# Fitting a minibinder to a bacterial ArsR family regulator

The starting design was a 77-residue minibinder with four helices, set against a bacterial ArsR family transcriptional regulator. All structures and binding effects described here were computed, and none was tested experimentally.

Target sequence: MIKTILGSEVLEKVLIYFSQREKGYGREIAAFYDINVNQIQKQLKKLEEGAVLVSFLEGRTRVYQFNPSYIFLPELKALVQKAFQFYPSDQVEKLQMNRRRPRQTGKP

Starting binder: MLRRILEAETPEEFREAVEEFVEEQARKYRLPRRIRRALRRLREEPLDPASGFGTLIDMVFEVLAELRRRRRRRRRQ

Here is the predicted structure of the unmutated complex.
Amino acid sequence: MIKTILGSEVLEKVLIYFSQREKGYGREIAAFYDINVNQIQKQLKKLEEGAVLVSFLEGRTRVYQFNPSYIFLPELKALVQKAFQFYPSDQVEKLQMNRRRPRQTGKP
Amino acid sequence: MLRRILEAETPEEFREAVEEFVEEQARKYRLPRRIRRALRRLREEPLDPASGFGTLIDMVFEVLAELRRRRRRRRRQ
């Protein structure tokens, strides 16, 4: 457990990502956080094995989302949302901005 | 189940609520001693919100995974 402190940071980031975004895949999340894609994939696999996430193929890309049938999903979401409330406002804006800002500032 | 966590208004209250939740579940369901050892080490570390809450979230995830496993065993029996 202590040997995976770096893994715990990646786990948190993945969960935060899905709390703010409906879907995601490994390369997208890795690019968003500037983290090695293998570290992201490790946490995606861990969460899917724990039934927290489910995945589907969209073309050649495996896309993940929260599993609506996970029995502790409300609890996990509440935990993640509470932790997110304590994030510095610039980090919060960055997570929410990517859904809007690339389109607004990048010129259609 | 996570009411005290949801009521936290500061990072310190959040950590305390998570620790209390994990300790309560570990006692009630006799979870592995390594969870209580990890709680002790966590209590000795400074809380740094800029570094996030990964260890706390990982601990809760492990507790929830164990609880889910035990619920599935009861339903099969």

The binder's helix 4 ran across the target, with Phe53 against the target's Ala83, Phe86 and Tyr87, Phe61 against its Lys46, Leu47 and Val52, and later turns reaching its Tyr70, Ile71 and Phe72. Binder helices 1 and 2 covered the target helix spanning Glu75 to Phe86. Each trial added mutations to the working design, the best one up to that point.

## Helix 4 and the loop before it

Trial 1, Gly52Leu/Phe61Trp, gave a large predicted loss of binding. The variant could not be placed reliably, so its contacts are unknown. The binder's Gly52, in the loop, had only grazed the target's Glu12, while Phe61 lay against the target's Lys46, Leu47 and Val52. Tryptophan may have been too bulky there, though either mutation could be responsible.

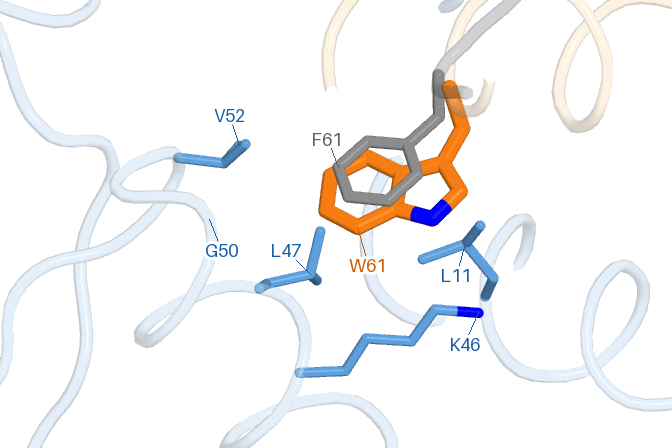
Phe61Trp near the target's Leu11, Lys46, Leu47 and Val52, with the old side chain gray, the new one orange and target residues blue. Here and below, any dashes link polar atoms that lie close in one sampled model; some don't hold up in repeat predictions, and the text doesn't count them.

Trial 2 set Glu9Asp/Gly54Ile/Arg68Ala against the working design, and the predicted advantage went heavily to the working design. On helix 4, Ile54 pressed into the target's Glu9 and Glu12, and Ala68 touched its Tyr70 and Phe72 where arginine had touched Tyr70 and Ile71. Loop position 9 still grazed the target's Phe86. The binder shifted and Phe53 lost its backbone hydrogen bond to the target's Glu12, perhaps displaced by the branched side chain next door.

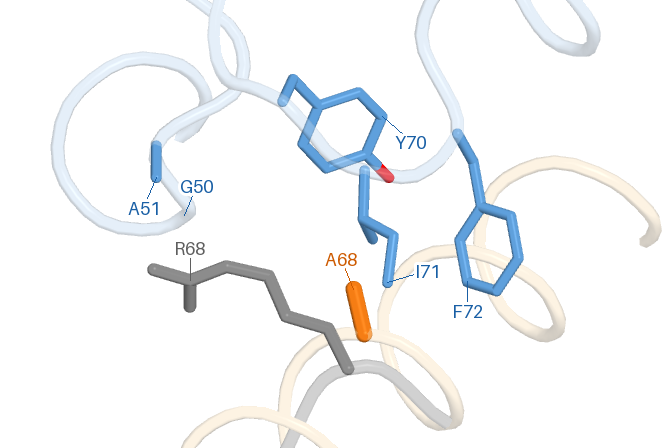
Arg68Ala beside the target's Tyr70, Ile71 and Phe72.

With Thr55Pro/Leu64Phe in place in trial 3, the binder was predicted to outbind the working design, and both helix 4 mutations were kept. Leu64 had reached only the target's Phe72, whereas Phe64 also met Glu75 and Leu76, plausibly filling that largely nonpolar patch better. Position 55 barely met the target's Ser8 either way. The gain came even though the binder's Asp58 lost its hydrogen bond to Ser8 and its salt bridge to the target's Lys46.

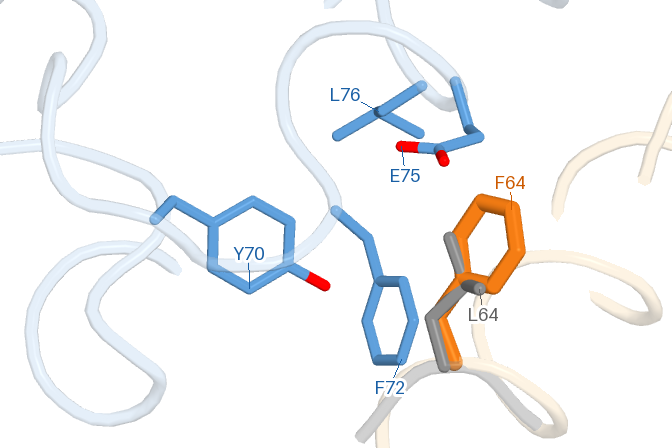
Leu64Phe among the target's Tyr70, Phe72, Glu75 and Leu76.

What Arg41Ile/Gly54His produced in trial 4 was weaker predicted binding. Ile41, on helix 3, made new contacts with the target's Met1, Ile2 and Ile5. His54 kept glycine's backbone hydrogen bond to the target's Glu12 and added packing on Ser8, Glu9 and Glu12, but the binder's Asp58 came away from the target's Ser8 and Leu11. A side chain at 54 may get in the way of close seating.

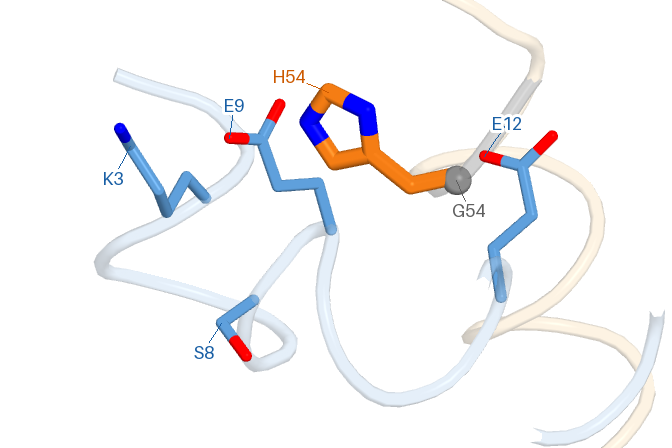
Gly54His facing the target's Ser8, Glu9 and Glu12.

Next to the working design, trial 5's Pro55Gly/Arg71Leu variant was expected to bind about equally well, and it was set aside. Gly55 stayed at the fringe of the target's Ser8. Late in helix 4, Leu71 only brushed the target's Ile71 and Phe72, where arginine had packed. The tie suggests proline was dispensable, pointing tentatively to Phe64 for the earlier gain.

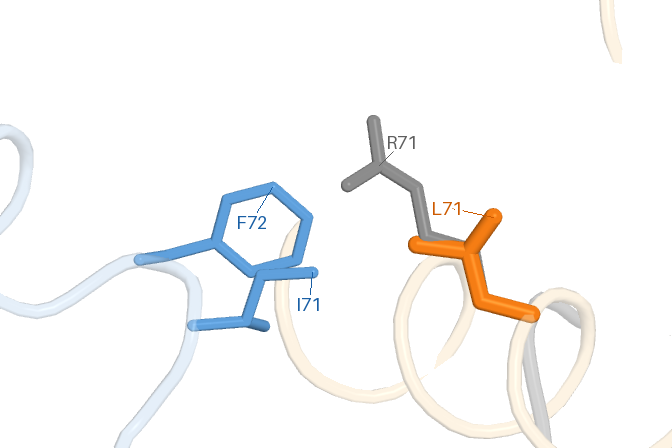
Arg71Leu next to the target's Ile71 and Phe72.

In trial 6, Ser51Pro/Gly52Asn left the binder roughly on par in modeled binding, and neither loop mutation was kept. Pro51 settled against the target's Phe86, Tyr87 and Pro88, whereas serine had grazed Glu12, and Asn52 remained peripheral. The binder's Asp58 and Glu62 formed salt bridges with the target's Lys46, yet the added contacts brought no net benefit.

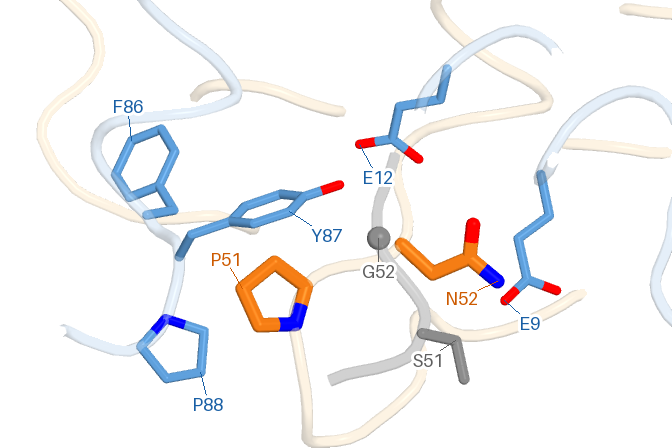
Ser51Pro/Gly52Asn near the target's Glu12, Phe86, Tyr87 and Pro88, with the old binder overlaid on the new pose.

## Around the target's Glu75 to Phe86 helix

The predicted outcome of Leu6Glu/Thr10Val in trial 7 was a steep loss of binding, with no dependable pose. The binder's Leu6, on helix 1, had rested on the target's Ala78 and hydrogen-bonded through its backbone to Lys82, while Thr10, in the next loop, only skimmed Phe86. A charge may suit that nonpolar contact poorly. Valine also removes a hydroxyl that could help cap helix 2.

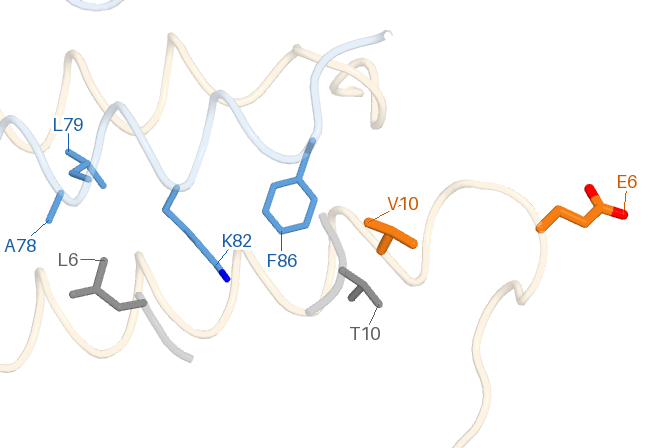
Leu6Glu/Thr10Val overlaid on the earlier pose, near the target's Ala78, Leu79, Lys82 and Phe86.

Trial 8 tried Thr10Val/Leu42Met/Phe53Lys, and the prediction strongly favored the working design. Again no trustworthy pose emerged. The binder's Leu42, on helix 3, had made no steady target contact, but Phe53 had packed against the target's Ala83, Phe86 and Tyr87. Swapping that ring for a flexible, charged chain is a likely cause, although the repeated Thr10Val clouds the matter.

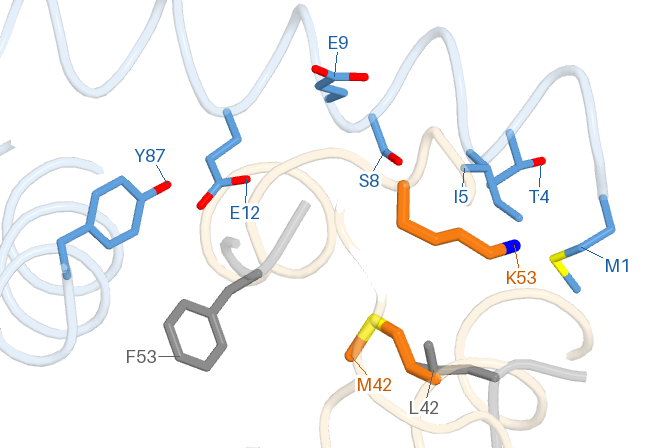
Phe53Lys/Leu42Met overlaid on the earlier pose, with the target's Met1, Ile5, Glu12 and Tyr87.

Carrying Thr10Ala/Phe14Gly in trial 9, the binder was predicted to fall far short of the working design. Phe14, on helix 2, had spanned the target's Leu79, Lys82, Ala83 and Phe86, and glycine held none of them. Ala10 grazed Phe86 much as threonine had. Losing the ring probably left a hollow in the interface, and glycine tends to destabilize helices too.

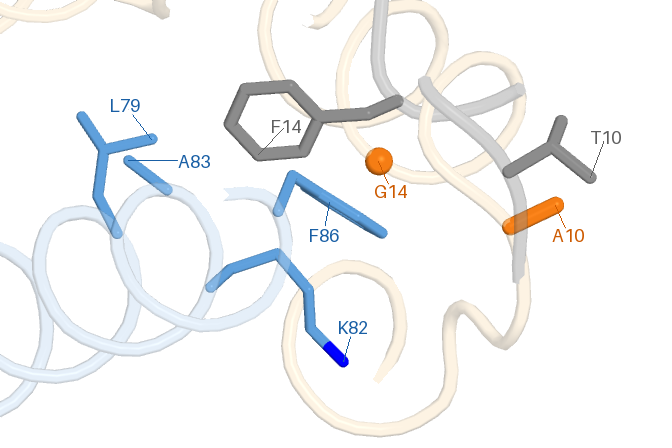
Phe14Gly/Thr10Ala opposite the target's Leu79, Lys82, Ala83 and Phe86.

Met1Val/Asp58Asn, in trial 10, weakened computed binding. The binder's first residue lost its faint touch on the target's Phe72 and Glu75, while Asn58 on helix 4 packed on the target's Ser8 and Leu11 just as aspartate had. These contacts explain little, though the negative charge near the target's Lys46 may have helped even without a steady salt bridge.

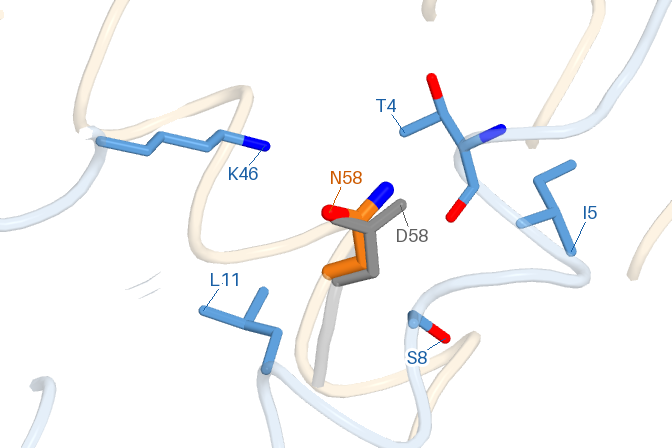
Asp58Asn near the target's Ser8, Leu11 and Lys46.

Trial 11's Ile5Asp/Ala8Trp/Arg71Trp variant was modeled to bind about as well as the working design, and was not kept. Trp8, in the loop after helix 1, retained the backbone hydrogen bond to the target's Lys82 and added packing there. Asp5 lost isoleucine's light touch on the target's Leu79 and Lys82, and Trp71 held the target's Ile71 but not Phe72. The binder's Leu2 and Leu6 also lost their contacts, so gains and losses may have canceled.

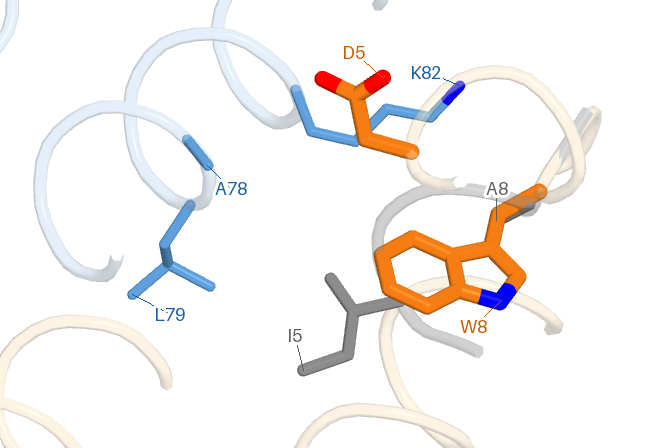
Ala8Trp/Ile5Asp alongside the target's Ala78, Leu79 and Lys82.

In trial 12, Leu2Phe/Leu47Phe made the binder superior in predicted binding, and this variant became the working design. On helix 1, Phe2 kept leucine's contact with the target's Glu75 and extended to Leu79, a good nonpolar partner for a ring. The binder's loop position 47 had no steady target contact before or after. Phe2 is the more visible explanation, but Phe47 could have helped through the binder's fold.

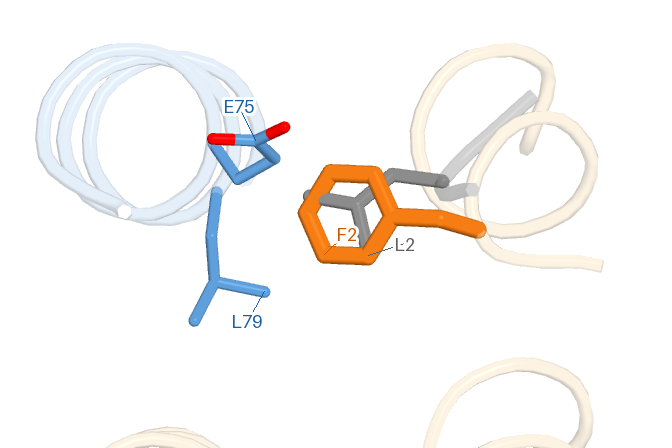
Leu2Phe against the target's Glu75 and Leu79.

## Along helix 4 and across to helix 2

Trial 13, Phe53Ile/Phe64His, brought a large predicted drop in binding and yielded no reliable placement. Phe53 had lain against the target's Ala83, Phe86 and Tyr87, and Phe64 against its Phe72, Glu75 and Leu76. Isoleucine lacks a flat aromatic face, and histidine is smaller and more polar than phenylalanine, so both patches may have suffered.

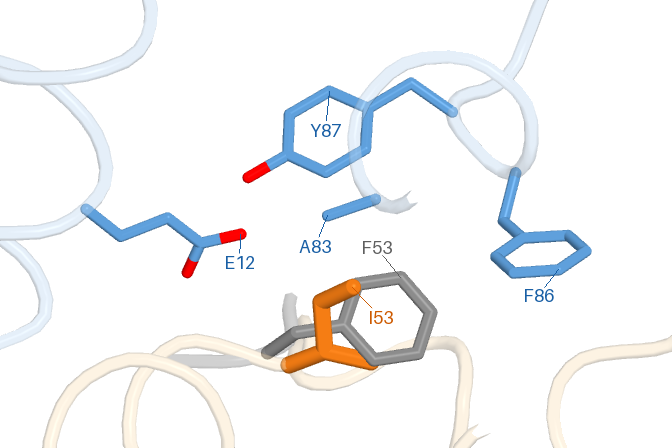
Phe53Ile by the target's Glu12, Ala83, Phe86 and Tyr87.

Between trial 14's Glu9Ile/Val18Leu/Leu67Phe and the working design, the computed advantage lay overwhelmingly with the latter. Ile9 still grazed the target's Phe86, Phe67 on helix 4 kept leucine's contact with Phe72, and Leu18 on helix 2 packed on Leu79, which valine had barely reached. Elsewhere, the binder's Phe53, Ile57 and Phe64 lost the target's Tyr87, Leu79 and Leu76, respectively. The added bulk may have unseated established contacts.

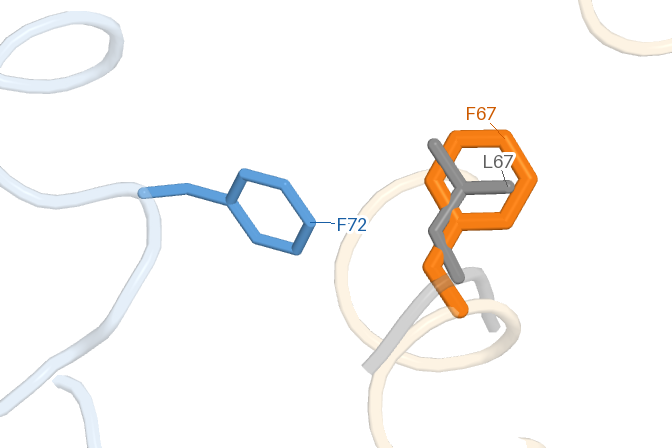
Leu67Phe beside the target's Phe72.

With Phe53Tyr/Arg71Met/Arg75Ala in trial 15, the binder was expected to surpass the working design, and all three mutations were carried forward. Tyr53 preserved the backbone hydrogen bond to the target's Glu12 and the packing on Ala83, Phe86 and Tyr87. Met71 touched the target's Ile71 as arginine had, and Ala75, near the end of helix 4, remained out of steady contact. Apart from the binder's Phe61 regaining the target's Leu11, the contacts offer little explanation.

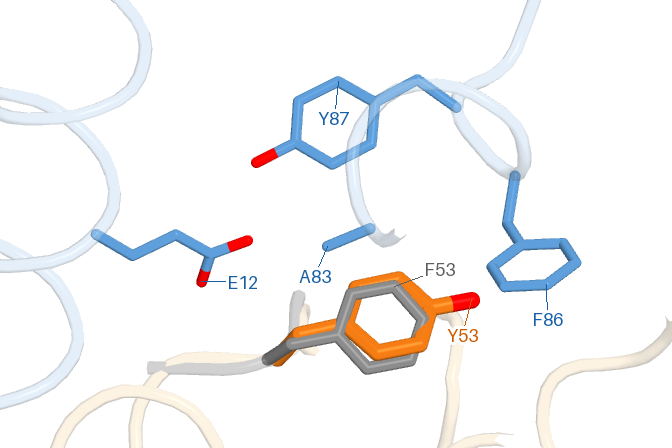
Phe53Tyr amid the target's Glu12, Ala83, Phe86 and Tyr87.

What Ala8Lys/Tyr53Lys produced in trial 16 was much weaker modeled binding. The binder's Lys8 kept its backbone hydrogen bond to the target's Lys82, though it brought like charges near each other. Lys53 gave up all of tyrosine's contacts and merely skimmed the target's Glu9. Nearby acidic residues apparently could not make up for the missing ring.

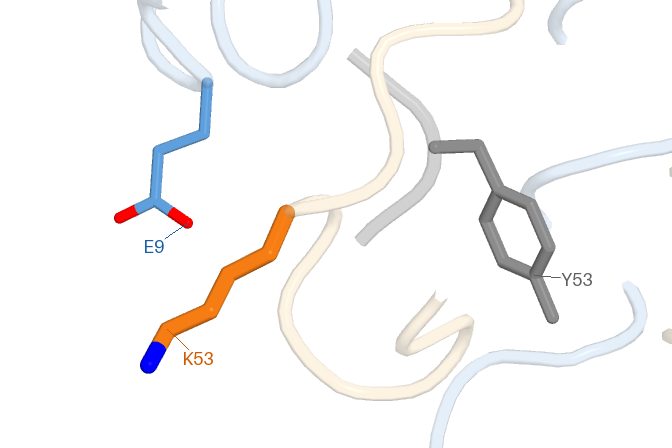
Tyr53Lys near the target's Glu9, with the old binder overlaid on the new pose.

Compared with the working design, the Phe14Trp/Tyr53Leu variant of trial 17 was predicted to bind far worse. Trp14 touched the same target residues as phenylalanine, while Leu53 held the target's Ala83 and Tyr87 but lost Phe86 and the backbone hydrogen bond to Glu12. Hydrophobicity alone seems insufficient at 53, although the larger ring at 14 may also have fitted poorly.

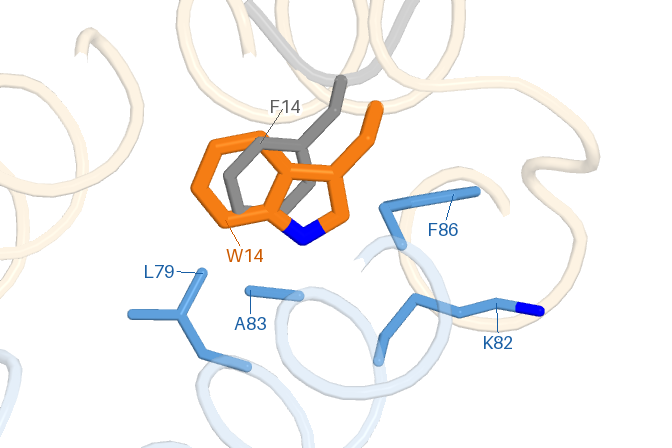
Phe14Trp against the target's Leu79, Lys82, Ala83 and Phe86.

In trial 18, Gly54Lys/Ile57Tyr left the binder greatly inferior in predicted binding. Lys54 lay against the target's Ser8 and Glu9, and Tyr57 added the target's Leu15 to isoleucine's contacts with Glu12 and Leu79. However, binder residues 53 and 54 both lost their backbone hydrogen bonds to Glu12. The larger side chains probably pushed the start of helix 4 away.

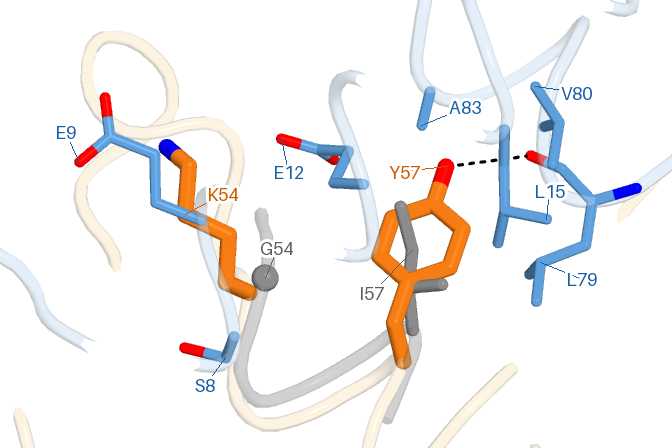
Ile57Tyr/Gly54Lys among the target's Ser8, Glu9, Glu12, Leu15 and Leu79.

## The interface as a whole

The best design came from trial 15 and carried Leu2Phe/Leu47Phe/Phe53Tyr/Thr55Pro/Leu64Phe/Arg71Met/Arg75Ala. It had a confidently modeled interface and was predicted to bind far better than the starting design.

Final binder: MFRRILEAETPEEFREAVEEFVEEQARKYRLPRRIRRALRRLREEPFDPASGYGPLIDMVFEVFAELRRRMRRRARQ

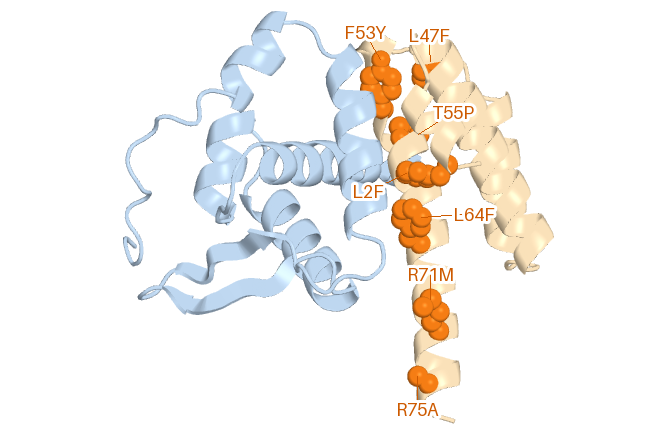
The final complex, with the target pale blue, the binder pale orange and side chains that differ from the start as orange spheres.

For this target, the predictions favor well-fitted aromatic side chains along a mostly nonpolar surface. Binder position 53 does best with tyrosine or phenylalanine against the target's Ala83, Phe86 and Tyr87. Phenylalanine is favored at 14 over the target's Leu79 to Phe86 stretch, at 61 by Leu11, Leu47 and Val52, at 64 by Phe72 and Leu76, and at 2 by Glu75 and Leu79. The binder's Leu6 and Ile57 supply aliphatic packing, and Gly54 appears to leave room for backbone hydrogen bonds to the target's Glu12. Position 71 seems tolerant, and salt bridges to the target's Lys46 did not track improvement.

The predictions argue against any side chain at binder position 54, nonaromatic residues at 53, tryptophan at 14 or 61, and polar replacements at 6 or 64. They also suggest leaving the binder's Glu9, Thr10 and Asp58 alone. Every trial combined mutations, so each of these preferences is an inference.